Tuning a two-helix minibinder against shrimp POP5

A tyrosine on a beta strand stands beside a long helical face dotted with leucines and lysines. Together they form the site considered here on POP5, a protein subunit of ribonuclease P/MRP, from caridean shrimp.

The target sequence, which may be one domain of the protein: MVRFKKRYIVLEVELPPKCKKEDRLLYFSLKNKIRQLHGEYGEAAVEKGLRVKYVNEQTNIAIISVARYAFKLVASTLPFVTKISLKTLYVGASFKHSLLFIKKHHEKTLRALRVSESSVDTQKT

The starting minibinder, 64 residues long: GDEDDDIEEKEIAVLLKLGQVLFAFRKLKKAAEENGGKPDEEEIKKLMKEEEKLLKELEKLINA

Computed backbone of the complex, before any changes:
């Protein structure tokens, strides 16, 4: 029996320097803001479903999962988190779709890095 | 347990390696900018080959 349906949110995250517990920082920054904006009822709504699935400080990409019934609550909170900068890149119903998005995102980023290095003239000094 | 859990672990592992490639590209770009030069072309070619390998591996896992 599936306990509840999930949504997966791919985030661009800007973590503070020397962060060692980035998954905990992301989780509690979000949970604390949920409590601030939506009270104890909001905090309880995300208690069982909110998970940090992946965080990579080298690429500034994270994936969180949330119960479908709490998705709007969590999504509405994301822009107000201030201790770390969060930007929603993608929302999907499956982990595999989130991975497909991240694959395409990395391909785009890598191409931009390579084009930028070959096409930019930096001889202004 | 589940076969899906094994696949997810493999997918995450490939994603972490792909992130390392992206980070290495950024380091090469930063080093070249600090020196006013071009990035090491041989290292760029090496990273591009690794990128292609990892992207193909990830696609196989996603479609499996």
């Amino acid at each position: 029996m599936v306990r509840f349906k999930k949504r997966y949110i791919v985030l661009e995250v800007e973590l503070p320097p020397k962060c060692k517990k980035e998954d905990r920082l992301l989780y509690f920054s979000l949970k604390n803001k949920i409590r601030q904006l939506h009270g104890e009822y909001g905090e309880a709504a995300v208690e069982k479903g909110l998970r940090v699935k992946y965080v990579n400080e080298q690429t500034n990409i994270a994936i969180i999962s949330v119960a479908r019934y709490a998705f709007k609550l969590v999504a509405s909170t994301l822009p107000f988190v201030t201790k770390i900068s969060l930007k929603t890149l993608y929302v999907g119903a499956s982990f595999k779709h989130s991975l497909l998005f991240i694959k395409k995102h990395h391909e785009k980023t890598l191409r931009a890095l390579r084009v930028s290095e070959s096409s930019v003239d930096t001889q202004k000094t | 347990g589940d076969e899906d859990d094994d696949i997810e672990e493999k997918e995450i592992a490939v994603l972490l390696k792909l992130g390392q490639v992206l980070f290495a590209f950024r380091k090469l770009k930063k080093a070249a900018e600090e020196n006013g030069g071009k990035p090491d072309e041989e290292e760029i070619k090496k990273l591009m080959k690794e990128e292609e390998k990892l992207l193909k591996e990830l696609e196989k896992l996603i479609n499996a």

All structures and binding changes described here are a computational model's predictions, not observations. Each variant makes one substitution in the parent, the best design so far, and is compared with it.

What does Ile44Ala do in the binder's second helix? Prediction: binding is unchanged. Isoleucine only grazes the target's Glu117, and alanine has no lasting contact, so there seems little to lose here. The parent stays.

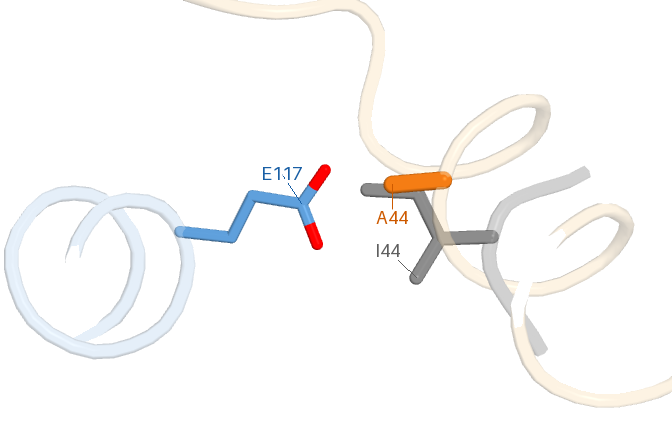
Ile44Ala near target Glu117, with the old side chain gray, the new one orange and target residues blue. Throughout, dashed lines are the polar contacts of just the one model drawn; the text counts only contacts that most of the models share.

How does Glu59Asp, further along that helix, fare? Prediction: the substitution is harmless, with no gain. Glutamate brushes the target's Lys103, while the shorter aspartate forms a salt bridge with it. Water competes for surface charges, which may explain why the pairing earns nothing. Glu59 is kept.

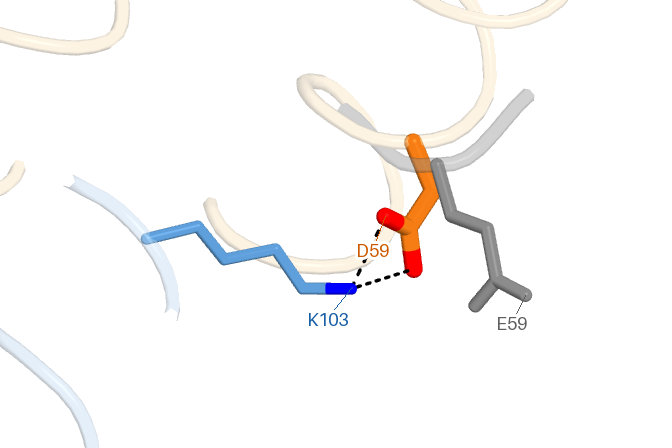
Glu59Asp beside target Lys103.

What about Glu11Thr in the first helix? Prediction: binding stays about the same. Threonine gives up a salt bridge to the target's Lys96 but still rests against its Leu99, suggesting that this charge pair is dispensable. The parent is retained.

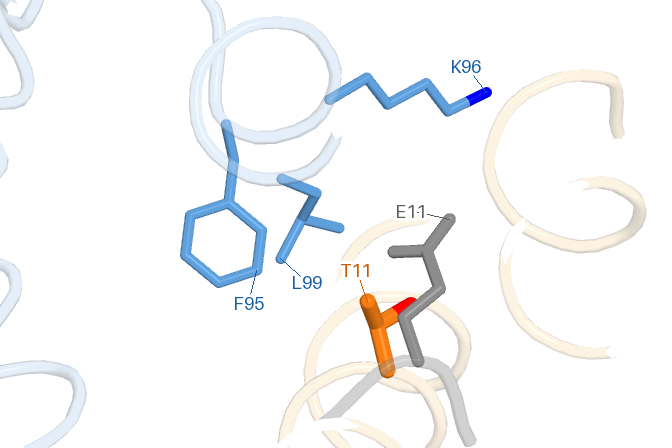
Glu11Thr with target Phe95, Lys96 and Leu99.

Does Lys29Arg, later in the first helix, make a difference? Prediction: the calculation has no preference. Lysine skims the target's Leu113 and Ser116, whereas arginine packs against the leucine and hydrogen-bonds to the serine. Elsewhere, binder Leu22 meets target Thr59, but binder Glu41 comes close to the like-charged target Asp121. These effects may cancel, and Lys29 stays.

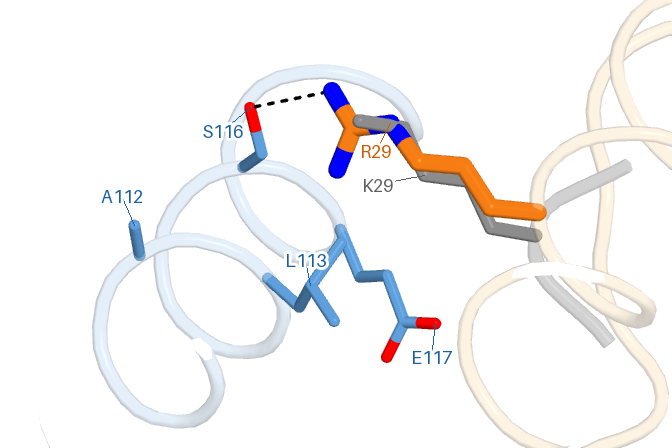
Lys29Arg with target Ala112, Leu113, Ser116 and Glu117.

And Lys29Ser at the same position? Prediction: this variant binds worse. The model cannot place it on the target with confidence, so its contacts are unknown, and lysine's light touch hardly explains the drop. Since arginine is tolerated, length or positive charge may matter here. The substitution is dropped.

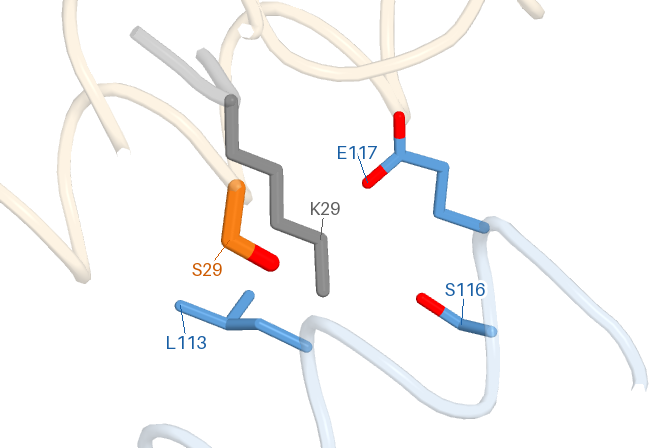
Lys29Ser with target Leu113, Ser116 and Glu117.

What happens with Leu22Ile, midway along the first helix? Prediction: binding is improved. Leucine lies against the target's His106, Thr109 and Leu110. Isoleucine keeps the histidine and leucine but trades Thr109 for Thr59, on a target loop. The two side chains are equally large and greasy, so branching nearer the backbone probably gives a better fit. This variant becomes the parent.

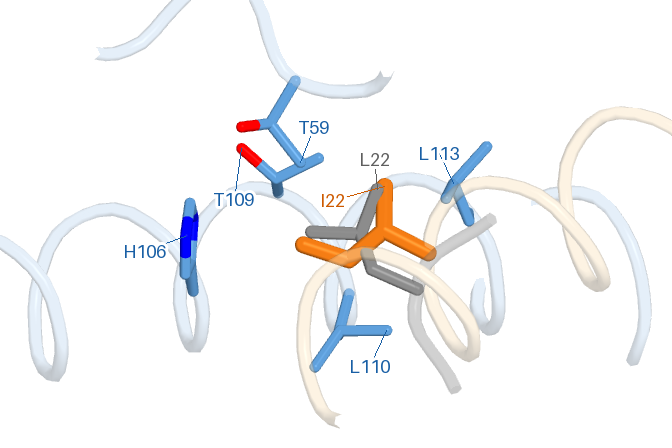
Leu22Ile with target Thr59, His106, Thr109, Leu110 and Leu113.

How does the calculation treat Leu15Met in the first helix? Prediction: the change is neutral. Methionine sits against the same target residues as leucine, Tyr54, Leu99 and Ile102, and binder Phe25 picks up target Leu113. The hydrophobic patch appears to accept either side chain. Leu15 remains.

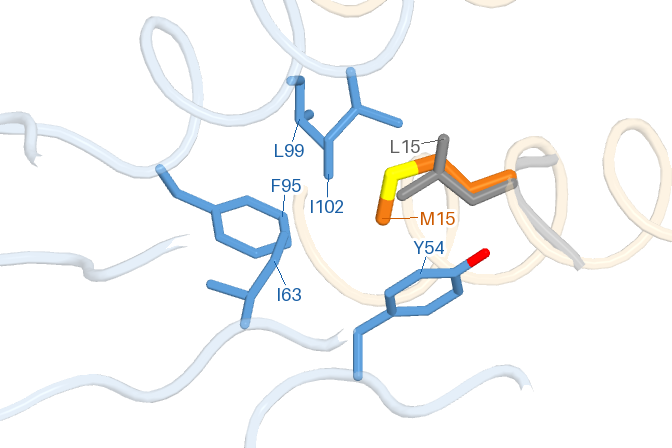
Leu15Met with target Tyr54, Ile63, Phe95, Leu99 and Ile102.

What comes of Ala64Ile at the binder's C-terminus? Prediction: binding is unchanged. Both residues make only glancing contact with the target's Lys96, so the added bulk seems to find nothing to fill. Binder Phe25 again reaches target Leu113 without evident benefit, and the parent stays.

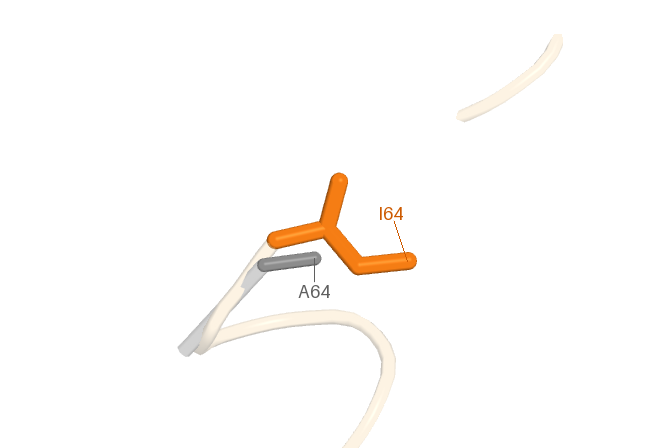
Ala64Ile, with no target residue near enough to be drawn.

Does Glu8Asp, early in the first helix, matter? Prediction: it is harmless, though no better. The shorter acid preserves both the salt bridge to the target's Lys53 and the packing on its Phe95, which fits the even result. Glu8 is kept.

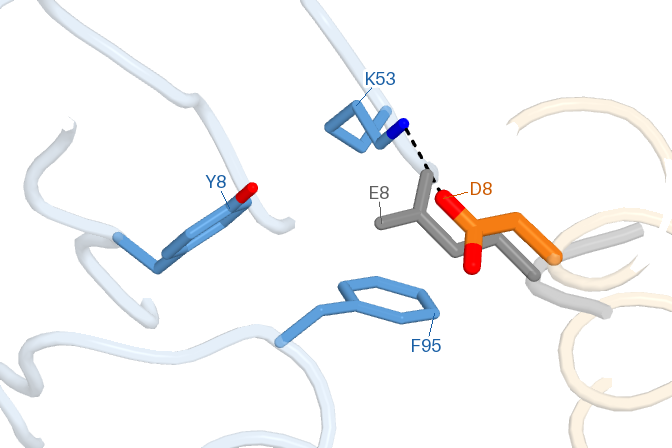
Glu8Asp with target Tyr8, Lys53 and Phe95.

What is the effect of Glu51Leu in the second helix? Prediction: the calculation disfavors it. Glutamate packs on the target's Leu110 and forms a salt bridge with its Arg114; leucine manages only the packing. Other contacts shift too: binder Ile22 loses target Leu110 and binder Arg26 loses target Leu113, while binder Met48 and Phe25 gain those respective partners and binder Leu15 gains a backbone hydrogen bond to target Tyr54. The missing charge pair is a plausible cause, and Glu51 stays.

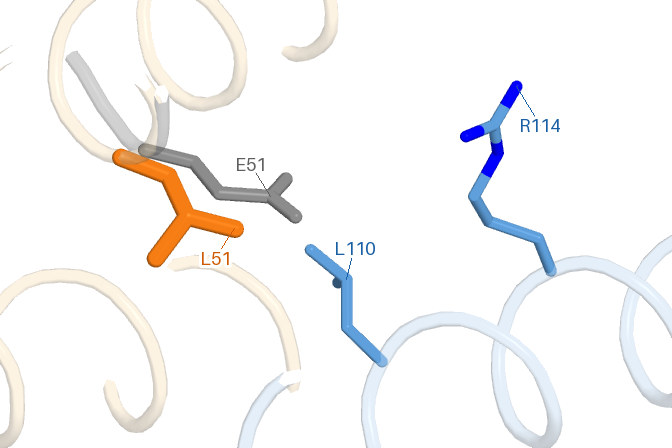
Glu51Leu with target Leu110 and Arg114.

Back in the first helix, how does Glu8Met do? Prediction: binding is about the same. Methionine replaces the salt bridge to the target's Lys53 with packing and still touches its Phe95. Binder Glu11, Pro39 and Leu55 lose their links to target Lys96, Glu117 and Lys103, respectively, at no apparent net cost. Position 8 seems not to need a charge, and the parent is retained.

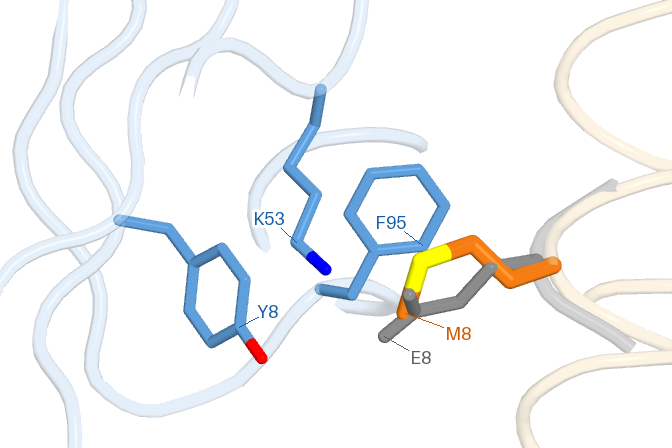
Glu8Met with target Tyr8, Lys53 and Phe95.

What does Leu16Asn do opposite the target's strand? Prediction: the variant binds better. Leucine leans on the target's Tyr54 and Asn56, while asparagine leaves the tyrosine and hydrogen-bonds to Asn56. An amide can satisfy a polar neighbor that a hydrocarbon merely covers, which probably accounts for the gain. Binder Glu59 also takes over from binder Leu55 in packing on target Lys103. This is the new parent.

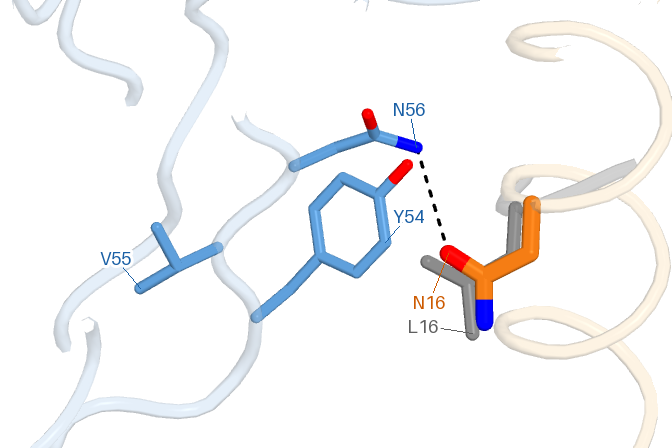
Leu16Asn with target Tyr54, Val55 and Asn56.

What about Asp4Glu, near the binder's N-terminus? Prediction: binding is unchanged. Neither acid holds a lasting contact with the target, and the charge is conserved. Asp4 remains.

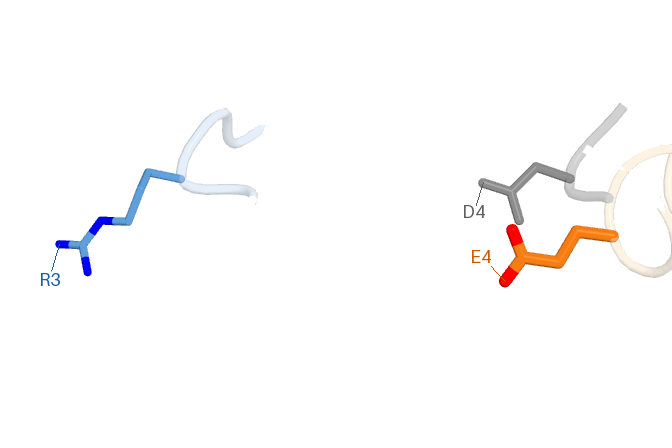
Asp4Glu near target Arg3.

How does Glu51Val fare in the second helix? Prediction: binding is reduced. The short valine loses both the salt bridge to the target's Arg114 and the packing on its Leu110. Leucine and valine both lack the charge and both fall behind, which strengthens the inference that this acid matters. The substitution is discarded.

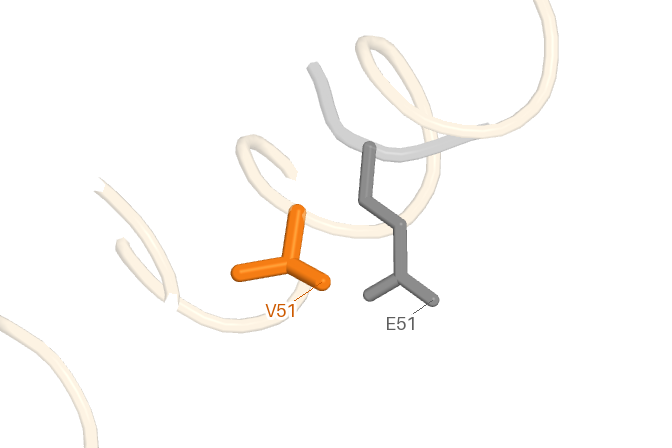
Glu51Val, with the old binder laid onto the new pose and no target residue near enough to be drawn.

One helical turn along, what does Leu55Phe do? Prediction: it is helpful. In the parent, leucine touches only the target's Glu107. Phenylalanine spreads across target Lys103, His106, Glu107 and Leu110, although binder Leu18 loses its contact with the histidine. The broad ring likely covers this helical face more fully, including the hydrocarbon stems of its charged residues. The variant becomes the parent.

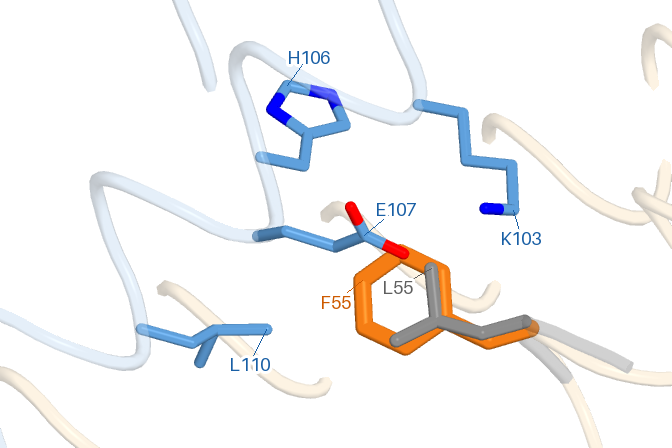
Leu55Phe with target Lys103, His106, Glu107 and Leu110.

What follows from Asp5Asn at the start of the first helix? Prediction: binding is unchanged. The neutral amide loses aspartate's salt bridge to the target's Lys53. Meanwhile, target Lys96 gains a salt bridge from binder Glu11, and its backbone hydrogen bond moves from binder Ala64 to Leu61. These polar contacts may simply be interchangeable. Asp5 stays.

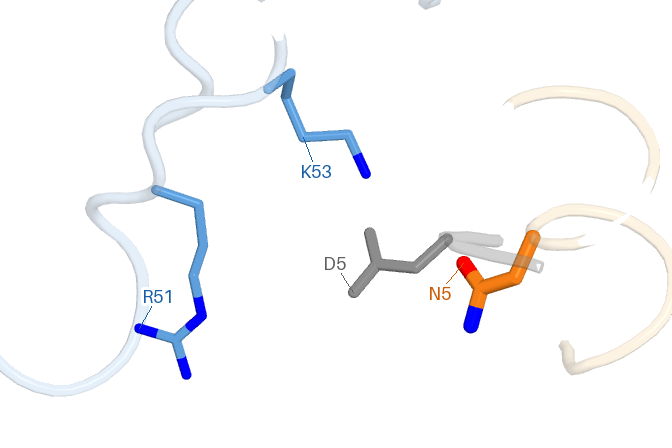
Asp5Asn with target Arg51 and Lys53.

The best design carries Leu22Ile, Leu16Asn and Leu55Phe. It is predicted to bind far better than the starting design, and its interface is modelled with confidence.

Its sequence: GDEDDDIEEKEIAVLNKLGQVIFAFRKLKKAAEENGGKPDEEEIKKLMKEEEKLFKELEKLINA

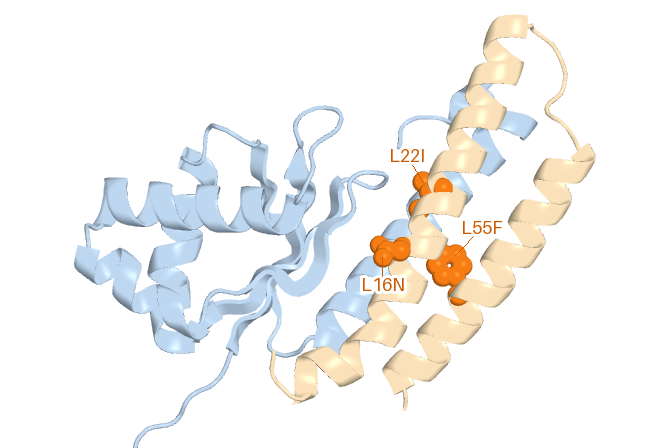
The final complex, with the target pale blue, the binder pale orange and the side chains that differ from the start as orange spheres.

The predictions favor a binder that covers the target's helical face with well-fitted nonpolar side chains. That means isoleucine at binder position 22, against target His106 and Leu110, and phenylalanine at 55, spanning target Lys103 to Leu110. Leucine or methionine at 15 suits the patch formed by target Tyr54, Leu99 and Ile102. Binder Ile12, Phe25, Leu58 and Ile62 add packing, though their importance is untested.

The favored polar partners are asparagine at binder position 16 for target Asn56, glutamate at 51 for target Arg114 and, less certainly, lysine or arginine at 29 near target Ser116. The calculation argues against leucine or valine at 51 and serine at 29. Individual salt bridges to target Lys53, Lys96 and Lys103 appear optional, and the substitutions tried at fringe positions 4, 44 and 64 bring no predicted gain.